Interviewer: The target is a cystatin domain-containing protein from Schizophora: MATLQMTGGITPVSDLKKVEDDLKVSLSKLAAGDDGPHYTLGKIYSATVQIVQGTKTKIVADLIDRNGKTKKCGVTIWSRPWLPNGIQVTFDCDGEPQVVRTHDP

The starting nanobody, numbered sequentially rather than by an antibody scheme, is: EVQLVESGGGLVQPGGSLTLSCAASGFTFSLWLMAWYRQAPGKKRELVAGIALYDVTAYMDSVKGRFTISRDNAKNSVYLQMNSLRAEDTAVYYCARLYNFDPDDLSVVDSWGQGTLVTVSS

Predicted structure:
Amino acid sequence: MATLQMTGGITPVSDLKKVEDDLKVSLSKLAAGDDGPHYTLGKIYSATVQIVQGTKTKIVADLIDRNGKTKKCGVTIWSRPWLPNGIQVTFDCDGEPQVVRTHDP
Amino acid sequence: EVQLVESGGGLVQPGGSLTLSCAASGFTFSLWLMAWYRQAPGKKRELVAGIALYDVTAYMDSVKGRFTISRDNAKNSVYLQMNSLRAEDTAVYYCARLYNFDPDDLSVVDSWGQGTLVTVSS
């Protein structure tokens, strides 16, 4: 019997450098828009990947706002690269309402 | 246009090794789920191994421990290292890009390559 256990499963990412690179791209694209959010990346603490329709990457990281204030946030990137504006980024930062934005791949 | 071009197939004896390559173009390779499938004569096309973002991999039980999938995002390429080959590994091997991993549902495949033949025979 063949068993493939990726669908719906959550897998820790061991090499965070590629996650860092992807998160920086998303933050830069969103910061270029008037609505933001306007963050740069501090430290990444962890990330997991979940395969659904596309890929959800959940990242725990420090984000630095325009005033230089650091916030600890959960950031979820849902990548559906076949869609226009197919990269959805959700920000769950401590003490703030959730923010959802999209950009193209 | 999306292109997936496989290479590296050939004739090999049981217990031997081959490396398959898939060169991808026409899309943002690093964002896509990629996989190898195979189809033996008279059989349904079946998943062999998949690789997701950040090198997260999965293997069908029949190939675990013998095959290794990898990717190189800088070269837009996916590889399948096949060791300890057996007669039942004889098939046309296809590179694919996927919306999702589901070994029971080929509709998750967005695009197929044209295939490369692997024959394992004495």

Designer: Every structure and outcome here is a computed prediction, plausible but not confirmed by measurement.

Interviewer: Is N100D, in the binder's CDR3, good or bad for binding?

Designer: Bad, by prediction. Asn100 touches the target's Val52 and hydrogen bonds to its backbone, whereas the aspartate variant has no reliable pose. Aspartate adds a charge and cannot donate a hydrogen bond, which may suit that backbone poorly. The starting design remains the current lead.

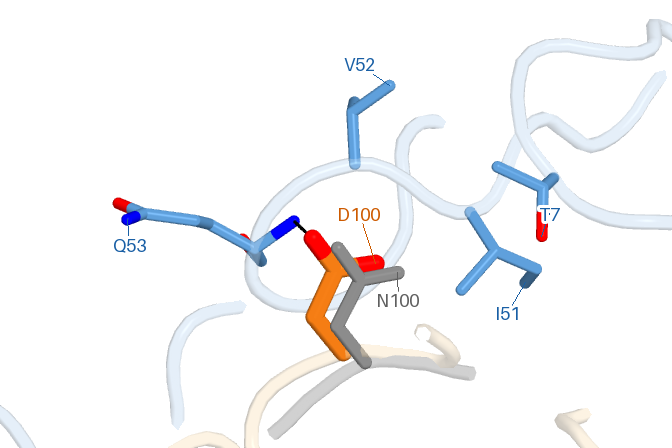
N100D near target Ile51, Val52 and Gln53, with the old side chain gray, the new one orange and target residues blue. Only one of the repeated predictions is pictured each time, with dashes for its possible hydrogen bonds; a bond that most other predictions lack is treated as absent in the text.

Interviewer: Might W32V, in CDR1, make this a weaker binder?

Designer: Yes, it is predicted to be far weaker. Tryptophan rests against Pro81 and Trp82 in a target loop, and with valine the complex cannot be placed with confidence. Valine is probably too short to cover those two rings.

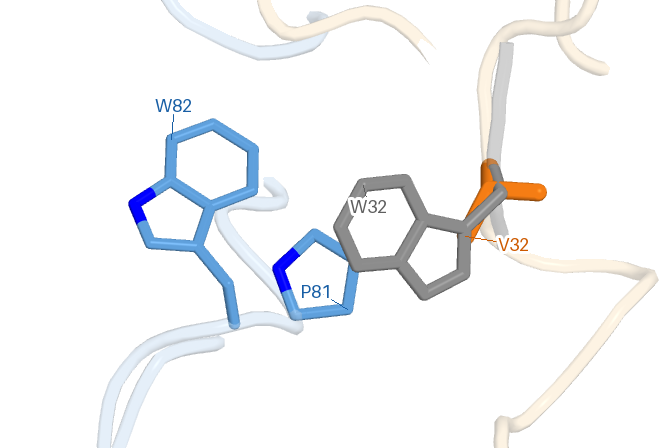
W32V beside target Pro81 and Trp82.

Interviewer: How does L53I, in CDR2, look for binding?

Designer: Promising: predicted binding improves, and this becomes the current lead. Both side chains touch Thr55 on a target strand. Elsewhere, binder Leu33 gains contact with target Gly54, and binder Asn100 with target Gln53. Isoleucine branches closer to the backbone and may seat the neighboring loops better, though its own contact does not explain the gain.

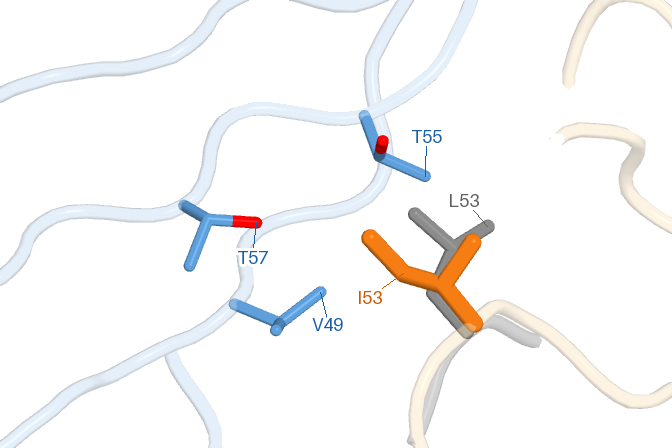
L53I with target Val49, Thr55 and Thr57.

Interviewer: Does the L33I variant, in CDR1, outperform the current lead?

Designer: No, they are expected to perform alike. Leucine meets the target's Ile51, Gly54 and Thr55, while isoleucine keeps Gly54 and Thr55 but loses Ile51. An aliphatic side chain of the same size seems adequate, and Leu33 stays.

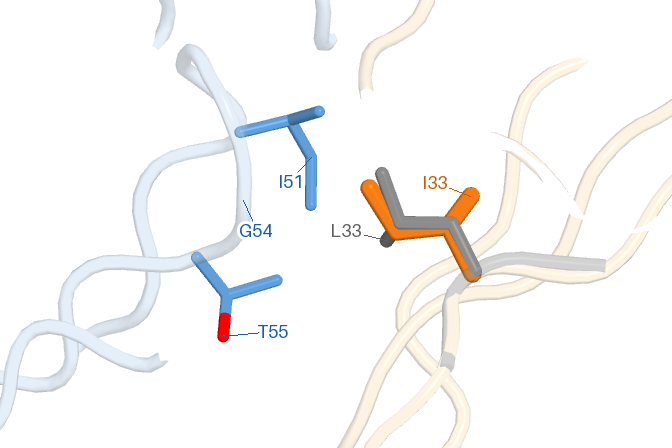
L33I against target Ile51, Gly54 and Thr55.

Interviewer: Good or bad for binding: Y54I, in CDR2?

Designer: Very bad, the predictions say. Tyrosine lies among the target's Val13, helix residues Lys18, Val19 and Asp22, and strand residues Val49 and Thr57, and it hydrogen bonds to Asp22. Isoleucine yields no dependable pose, plausibly because it has neither the reach to bridge helix and strands nor a hydroxyl.

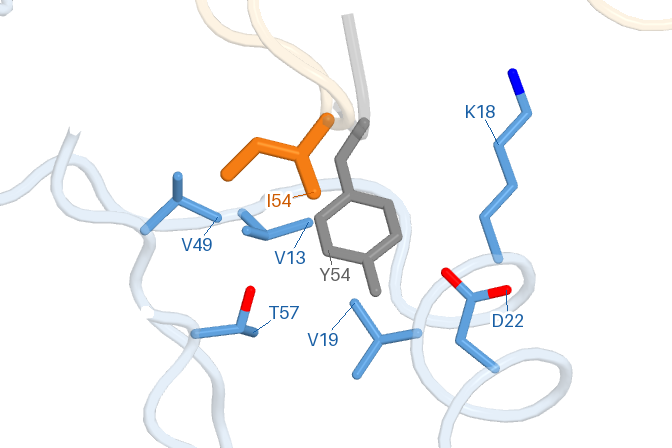
Y54I laid onto the earlier design's pose, among target Val13, Lys18, Val19, Asp22, Val49 and Thr57.

Interviewer: Can you tell me whether A58L, also in CDR2, weakens binding?

Designer: It is modelled as equivalent, not weaker. Alanine touches the target's Leu4 and Met6, and leucine only Met6. Binder Leu47 and Phe101 also lose target Leu4, and binder Met60 loses target Ala2. The target's N-terminal stretch may adjust to the extra bulk without net benefit, so Ala58 stays.

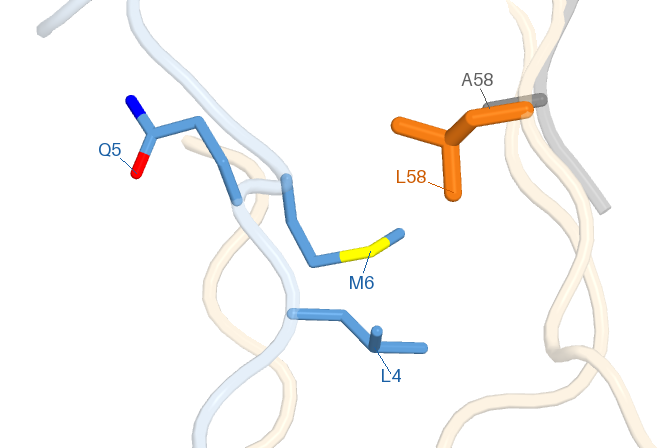
A58L alongside target Leu4, Gln5 and Met6.

Interviewer: How does V56G, in the same loop, look?

Designer: Poor; predicted binding deteriorates sharply. Valine contacts the target's Met6, Thr11 and Val49, and with glycine the binding arrangement becomes uncertain. Removing the side chain probably leaves a hydrophobic gap and may also loosen the loop that carries the binder's Tyr54.

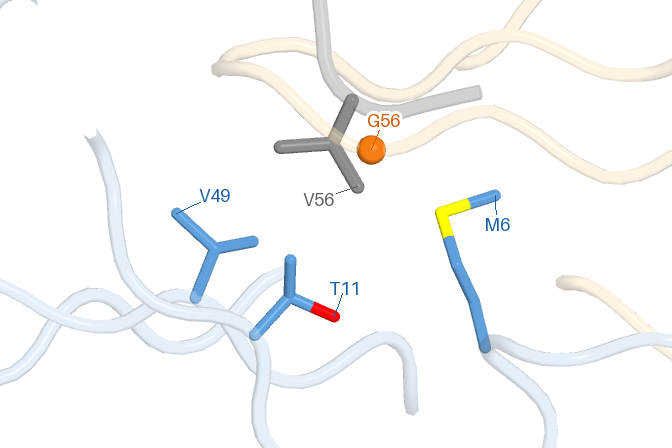
V56G laid onto the earlier design's pose, near target Met6, Thr11 and Val49.

Interviewer: Does W32M bind better than the current lead?

Designer: No, their computed binding is similar, so tryptophan stays. Methionine retains the target's Pro81 and Trp82, although the pose shifts: binder Pro103 trades target Leu4 for Met6, while binder Leu47 and Met60 lose target Leu4 and Ala2, respectively. Given the valine result, reach seems more important here than aromaticity.

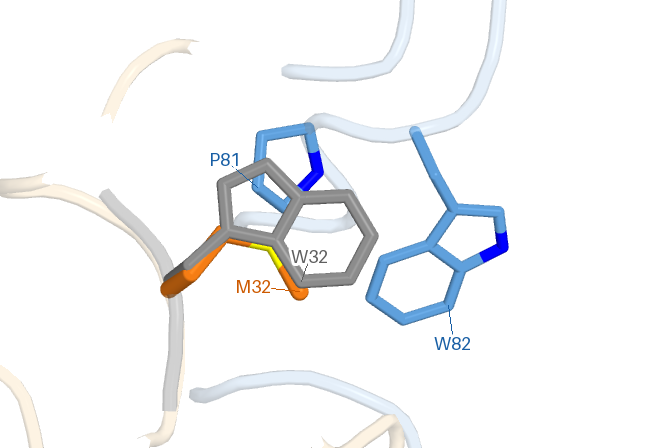
W32M beside target Pro81 and Trp82.

Interviewer: Is F101M, in CDR3, good or bad for binding?

Designer: Good, in the predictions, and it joins L53I in the current lead. Phenylalanine contacts the target's Leu4, Met6 and Ile51, while methionine here contacts Leu4 and Ile51. Added contact therefore cannot explain the gain. A flexible chain may simply fit this hydrophobic patch more comfortably than a rigid ring.

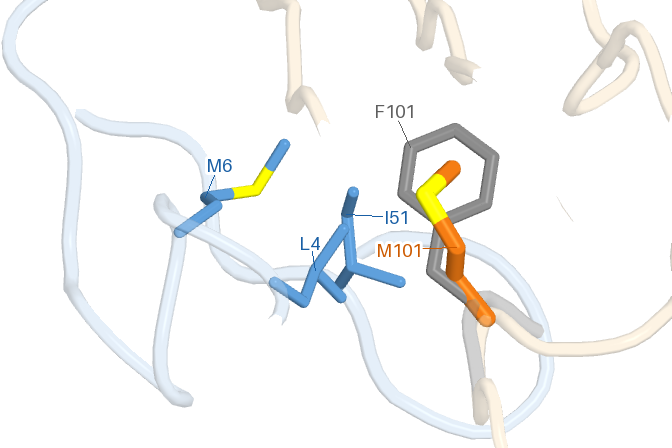
F101M among target Leu4, Met6 and Ile51.

Interviewer: I wonder whether I53Q makes the binder weaker.

Designer: Not weaker, just equivalent, as modelled. Isoleucine now lies against the target's Val49 and Thr55, whereas glutamine hydrogen bonds to Thr55. Binder Asn100 gains a hydrogen bond to the target's Val52 backbone, but binder Met60 loses target Ala2, and binder Lys64 its bond to target Gln5. Polar bonding may offset the lost packing. Ile53 stays.

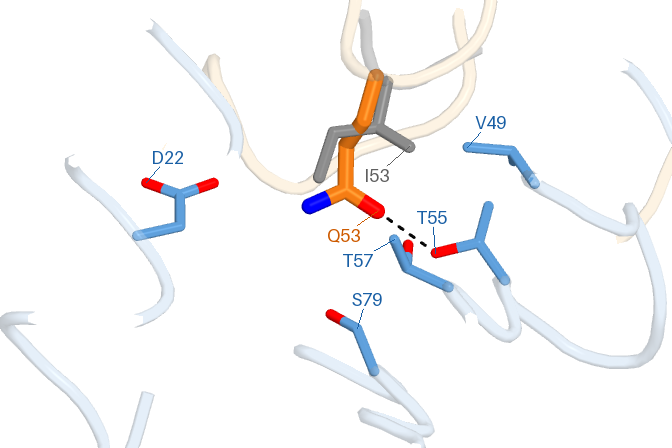
I53Q with target Asp22, Val49, Thr55, Thr57 and Ser79.

Interviewer: How does Y54A look for binding?

Designer: Poor, with a large predicted loss and no trustworthy pose. A methyl group cannot replace the ring's contacts across the target's helix and strands, or the hydrogen bond to its Asp22. Since isoleucine also fares badly, moderate hydrophobic bulk seems no remedy.

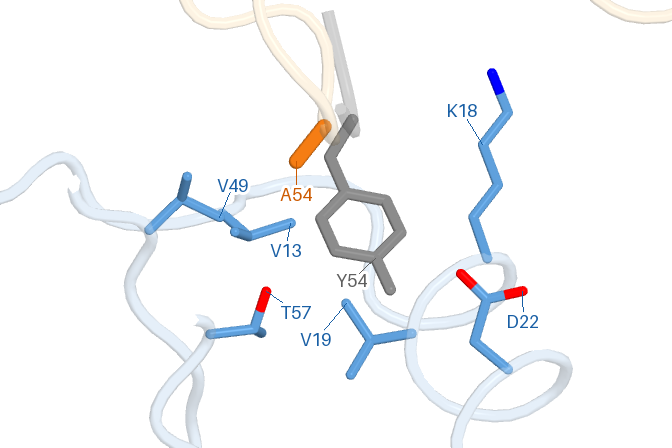
Y54A laid onto the earlier design's pose, among target Val13, Lys18, Val19, Asp22, Val49 and Thr57.

Interviewer: Does L31T, in CDR1, outperform the current lead?

Designer: No, it is predicted to underperform. Leucine spans the target's Pro81 and Pro105, but threonine reaches only Pro81. Proline rings offer largely nonpolar surfaces, which a shorter, more polar side chain probably covers less well.

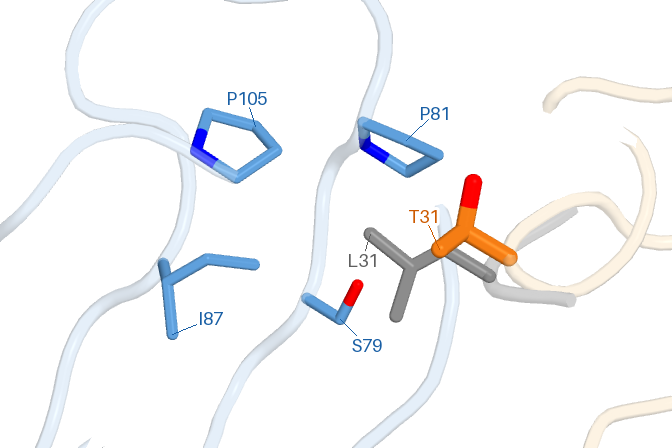
L31T near target Ser79, Pro81, Ile87 and Pro105.

Interviewer: Good or bad for binding: Y54W?

Designer: Very bad, by prediction. Tyrosine's fit between the target's helix and strands gives way to an uncertain pose. Tryptophan is aromatic too, but may be too broad, and it has no hydroxyl for target Asp22. Together with isoleucine and alanine, it suggests a site matched to tyrosine's shape and hydrogen bonding, though these variants do not separate the two.

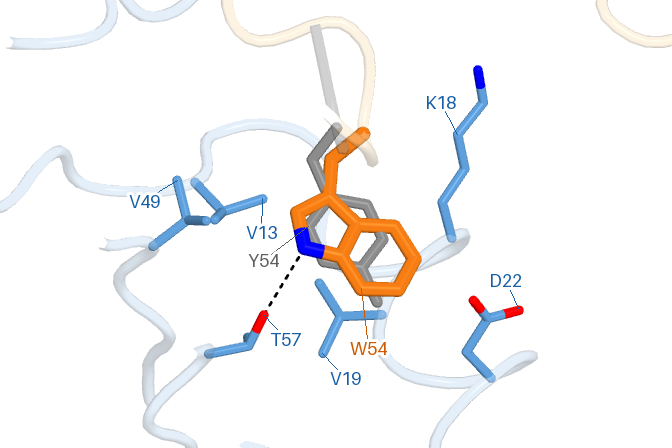
Y54W among target Val13, Lys18, Val19, Asp22, Val49 and Thr57.

Interviewer: Would W32I give a weaker binder?

Designer: Yes, a much weaker one is expected. Isoleucine keeps the target's Pro81 but loses Trp82. Binder Val56 and Thr57 gain contacts near the target's N-terminus, including a backbone hydrogen bond to its Leu4, while binder Met60, Lys64 and Met101 lose target Ala2, Gln5 and Ile51, respectively. Like valine, isoleucine branches early and apparently lacks the reach of methionine or tryptophan.

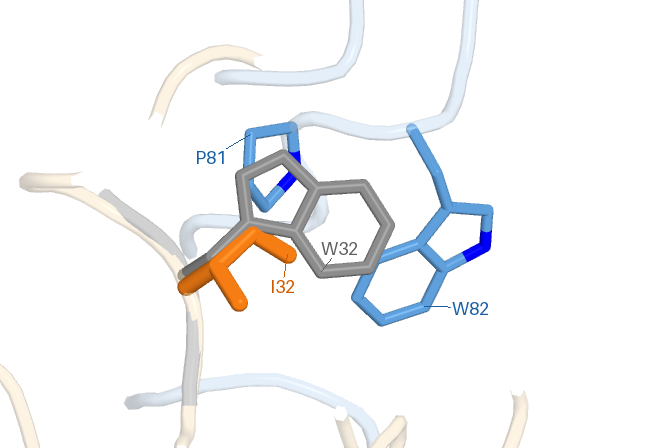
W32I beside target Pro81 and Trp82.

Interviewer: What is the outlook for I53T?

Designer: Poor; modelled binding declines. Threonine only grazes the target's Val49 and Thr55, where isoleucine sits snugly. Binder Asn100 gains a hydrogen bond to the target's Val52 backbone, and binder Lys64 loses one to target Gln5. Threonine may be too small to pack like isoleucine and too short to bond like glutamine.

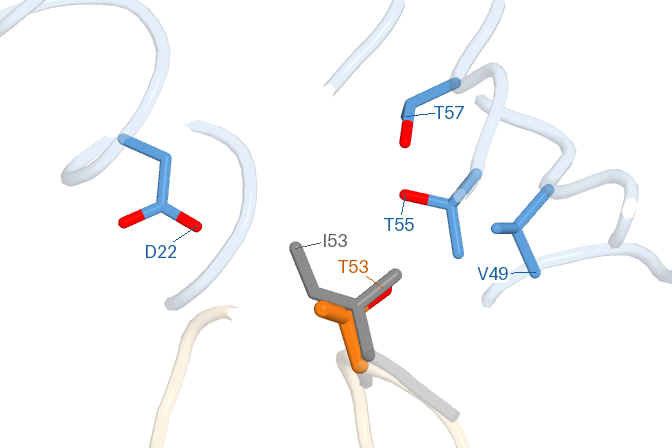
I53T with target Asp22, Val49, Thr55 and Thr57.

Interviewer: Does the N100T variant outperform the current lead?

Designer: Yes, it is predicted to, and it is carried forward with L53I/F101M. Going into this comparison, asparagine touches the target's Val52 and Gln53 without its original hydrogen bond. Threonine bonds to the Val52 backbone and keeps Gln53, although binder Lys64 loses its bond to target Gln5. Considering aspartate as well, a compact, neutral donor seems to suit this spot.

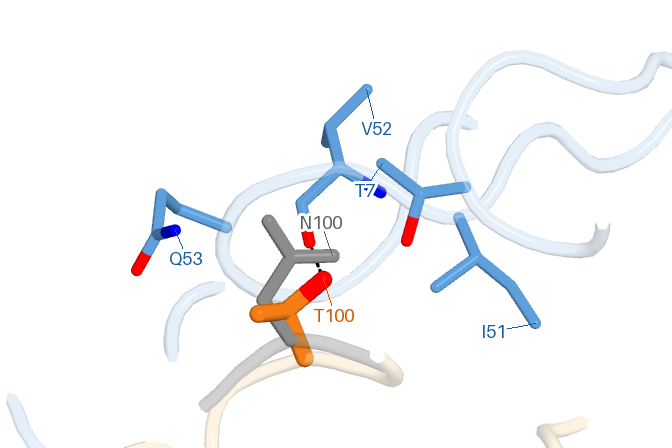
N100T near target Thr7, Ile51, Val52 and Gln53.

Interviewer: Is P103A, in CDR3, good or bad for binding?

Designer: Neither, according to the predictions. Proline and alanine both touch the target's Leu4, so a small nonpolar contact appears sufficient without the rigid ring. The current lead keeps Pro103.

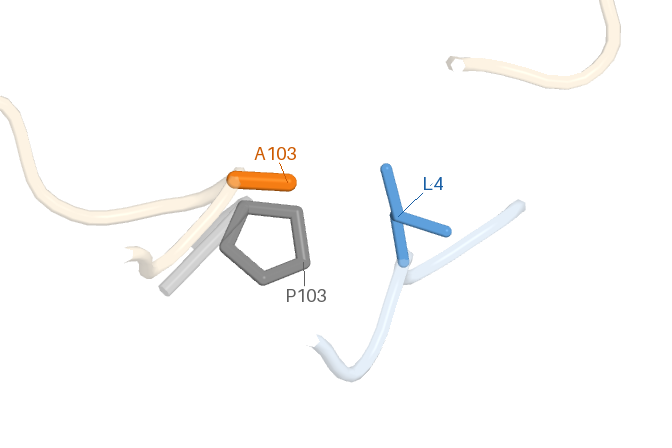
P103A next to target Leu4.

Interviewer: Could you tell me whether L33F weakens the binder?

Designer: Yes, predicted binding is far weaker. Leucine fits against the target's Ile51, Gly54 and Thr55, but phenylalanine leaves no convincing pose. Since isoleucine is tolerated, the likely problem is a larger, rigid ring crowding the target's backbone around Gly54.

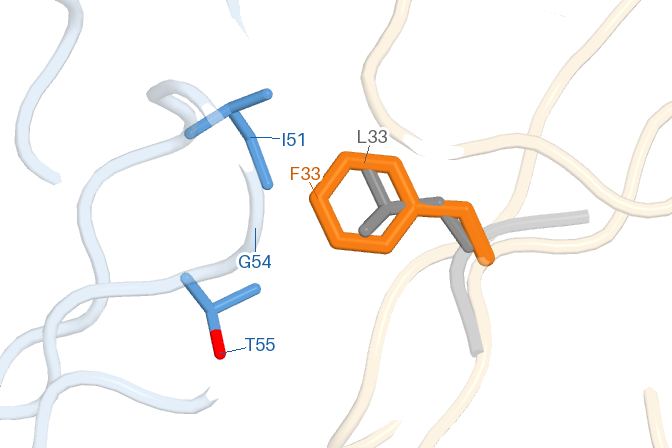
L33F against target Ile51, Gly54 and Thr55.

Interviewer: How does Y59W, in CDR2, look for binding?

Designer: Unremarkable, with computed binding about unchanged. Tyrosine just brushes the target's Leu4, while tryptophan rests on its Gln5. This position seems peripheral enough to accept a bigger ring without profiting from it, so Tyr59 stays.

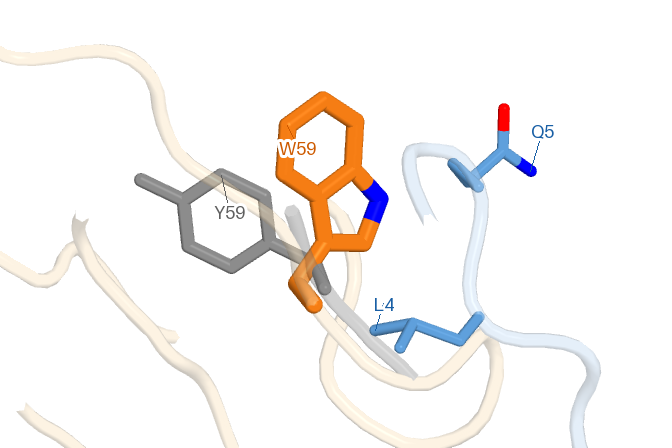
Y59W alongside target Leu4 and Gln5.

Interviewer: Which design comes out best overall?

Designer: The L53I/F101M/N100T variant, which has a confidently modelled interface and is predicted to bind far better than the start: EVQLVESGGGLVQPGGSLTLSCAASGFTFSLWLMAWYRQAPGKKRELVAGIAIYDVTAYMDSVKGRFTISRDNAKNSVYLQMNSLRAEDTAVYYCARLYTMDPDDLSVVDSWGQGTLVTVSS

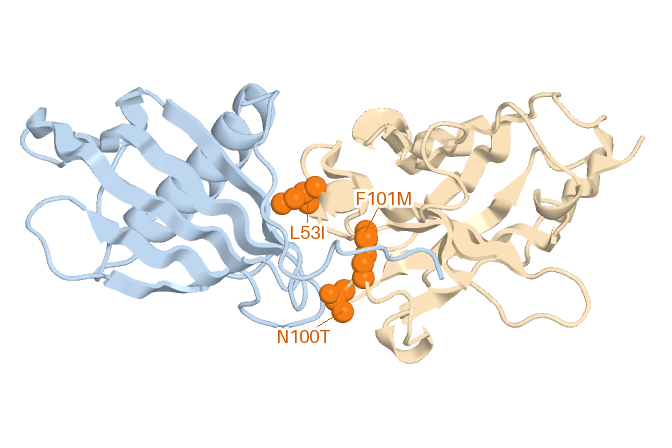
The whole final complex, with the target pale blue, the binder pale orange and the L53I/F101M/N100T side chains as orange spheres.

Interviewer: What does this target want from a binder?

Designer: The predictions favor a CDR2 anchored by Tyr54, bridging the target's helix and strands and hydrogen bonding to its Asp22, with hydrophobic support from binder Val56. In CDR1, they favor Leu31 across the target's prolines, a long side chain such as tryptophan or methionine at 32 to reach target Trp82, and leucine or isoleucine at 33.

The predicted gains come from refining the fit around those anchors: isoleucine at binder position 53, where glutamine does about as well, flexible methionine at 101 against target Ile51 and the N-terminal stretch, and threonine at 100 for the target's Val52 backbone. Binder Asp55 also forms a salt bridge with target Lys18, and binder Tyr99 a backbone hydrogen bond with target Gly54, though no variant tests either. Binder positions 58, 59 and 103 tolerate the mutations tried without benefit.

On the binder, the predictions argue against replacing Tyr54, stripping the side chain from 56, short branched residues at 32, a bulky ring at 33, threonine at 31 or 53, and aspartate at 100.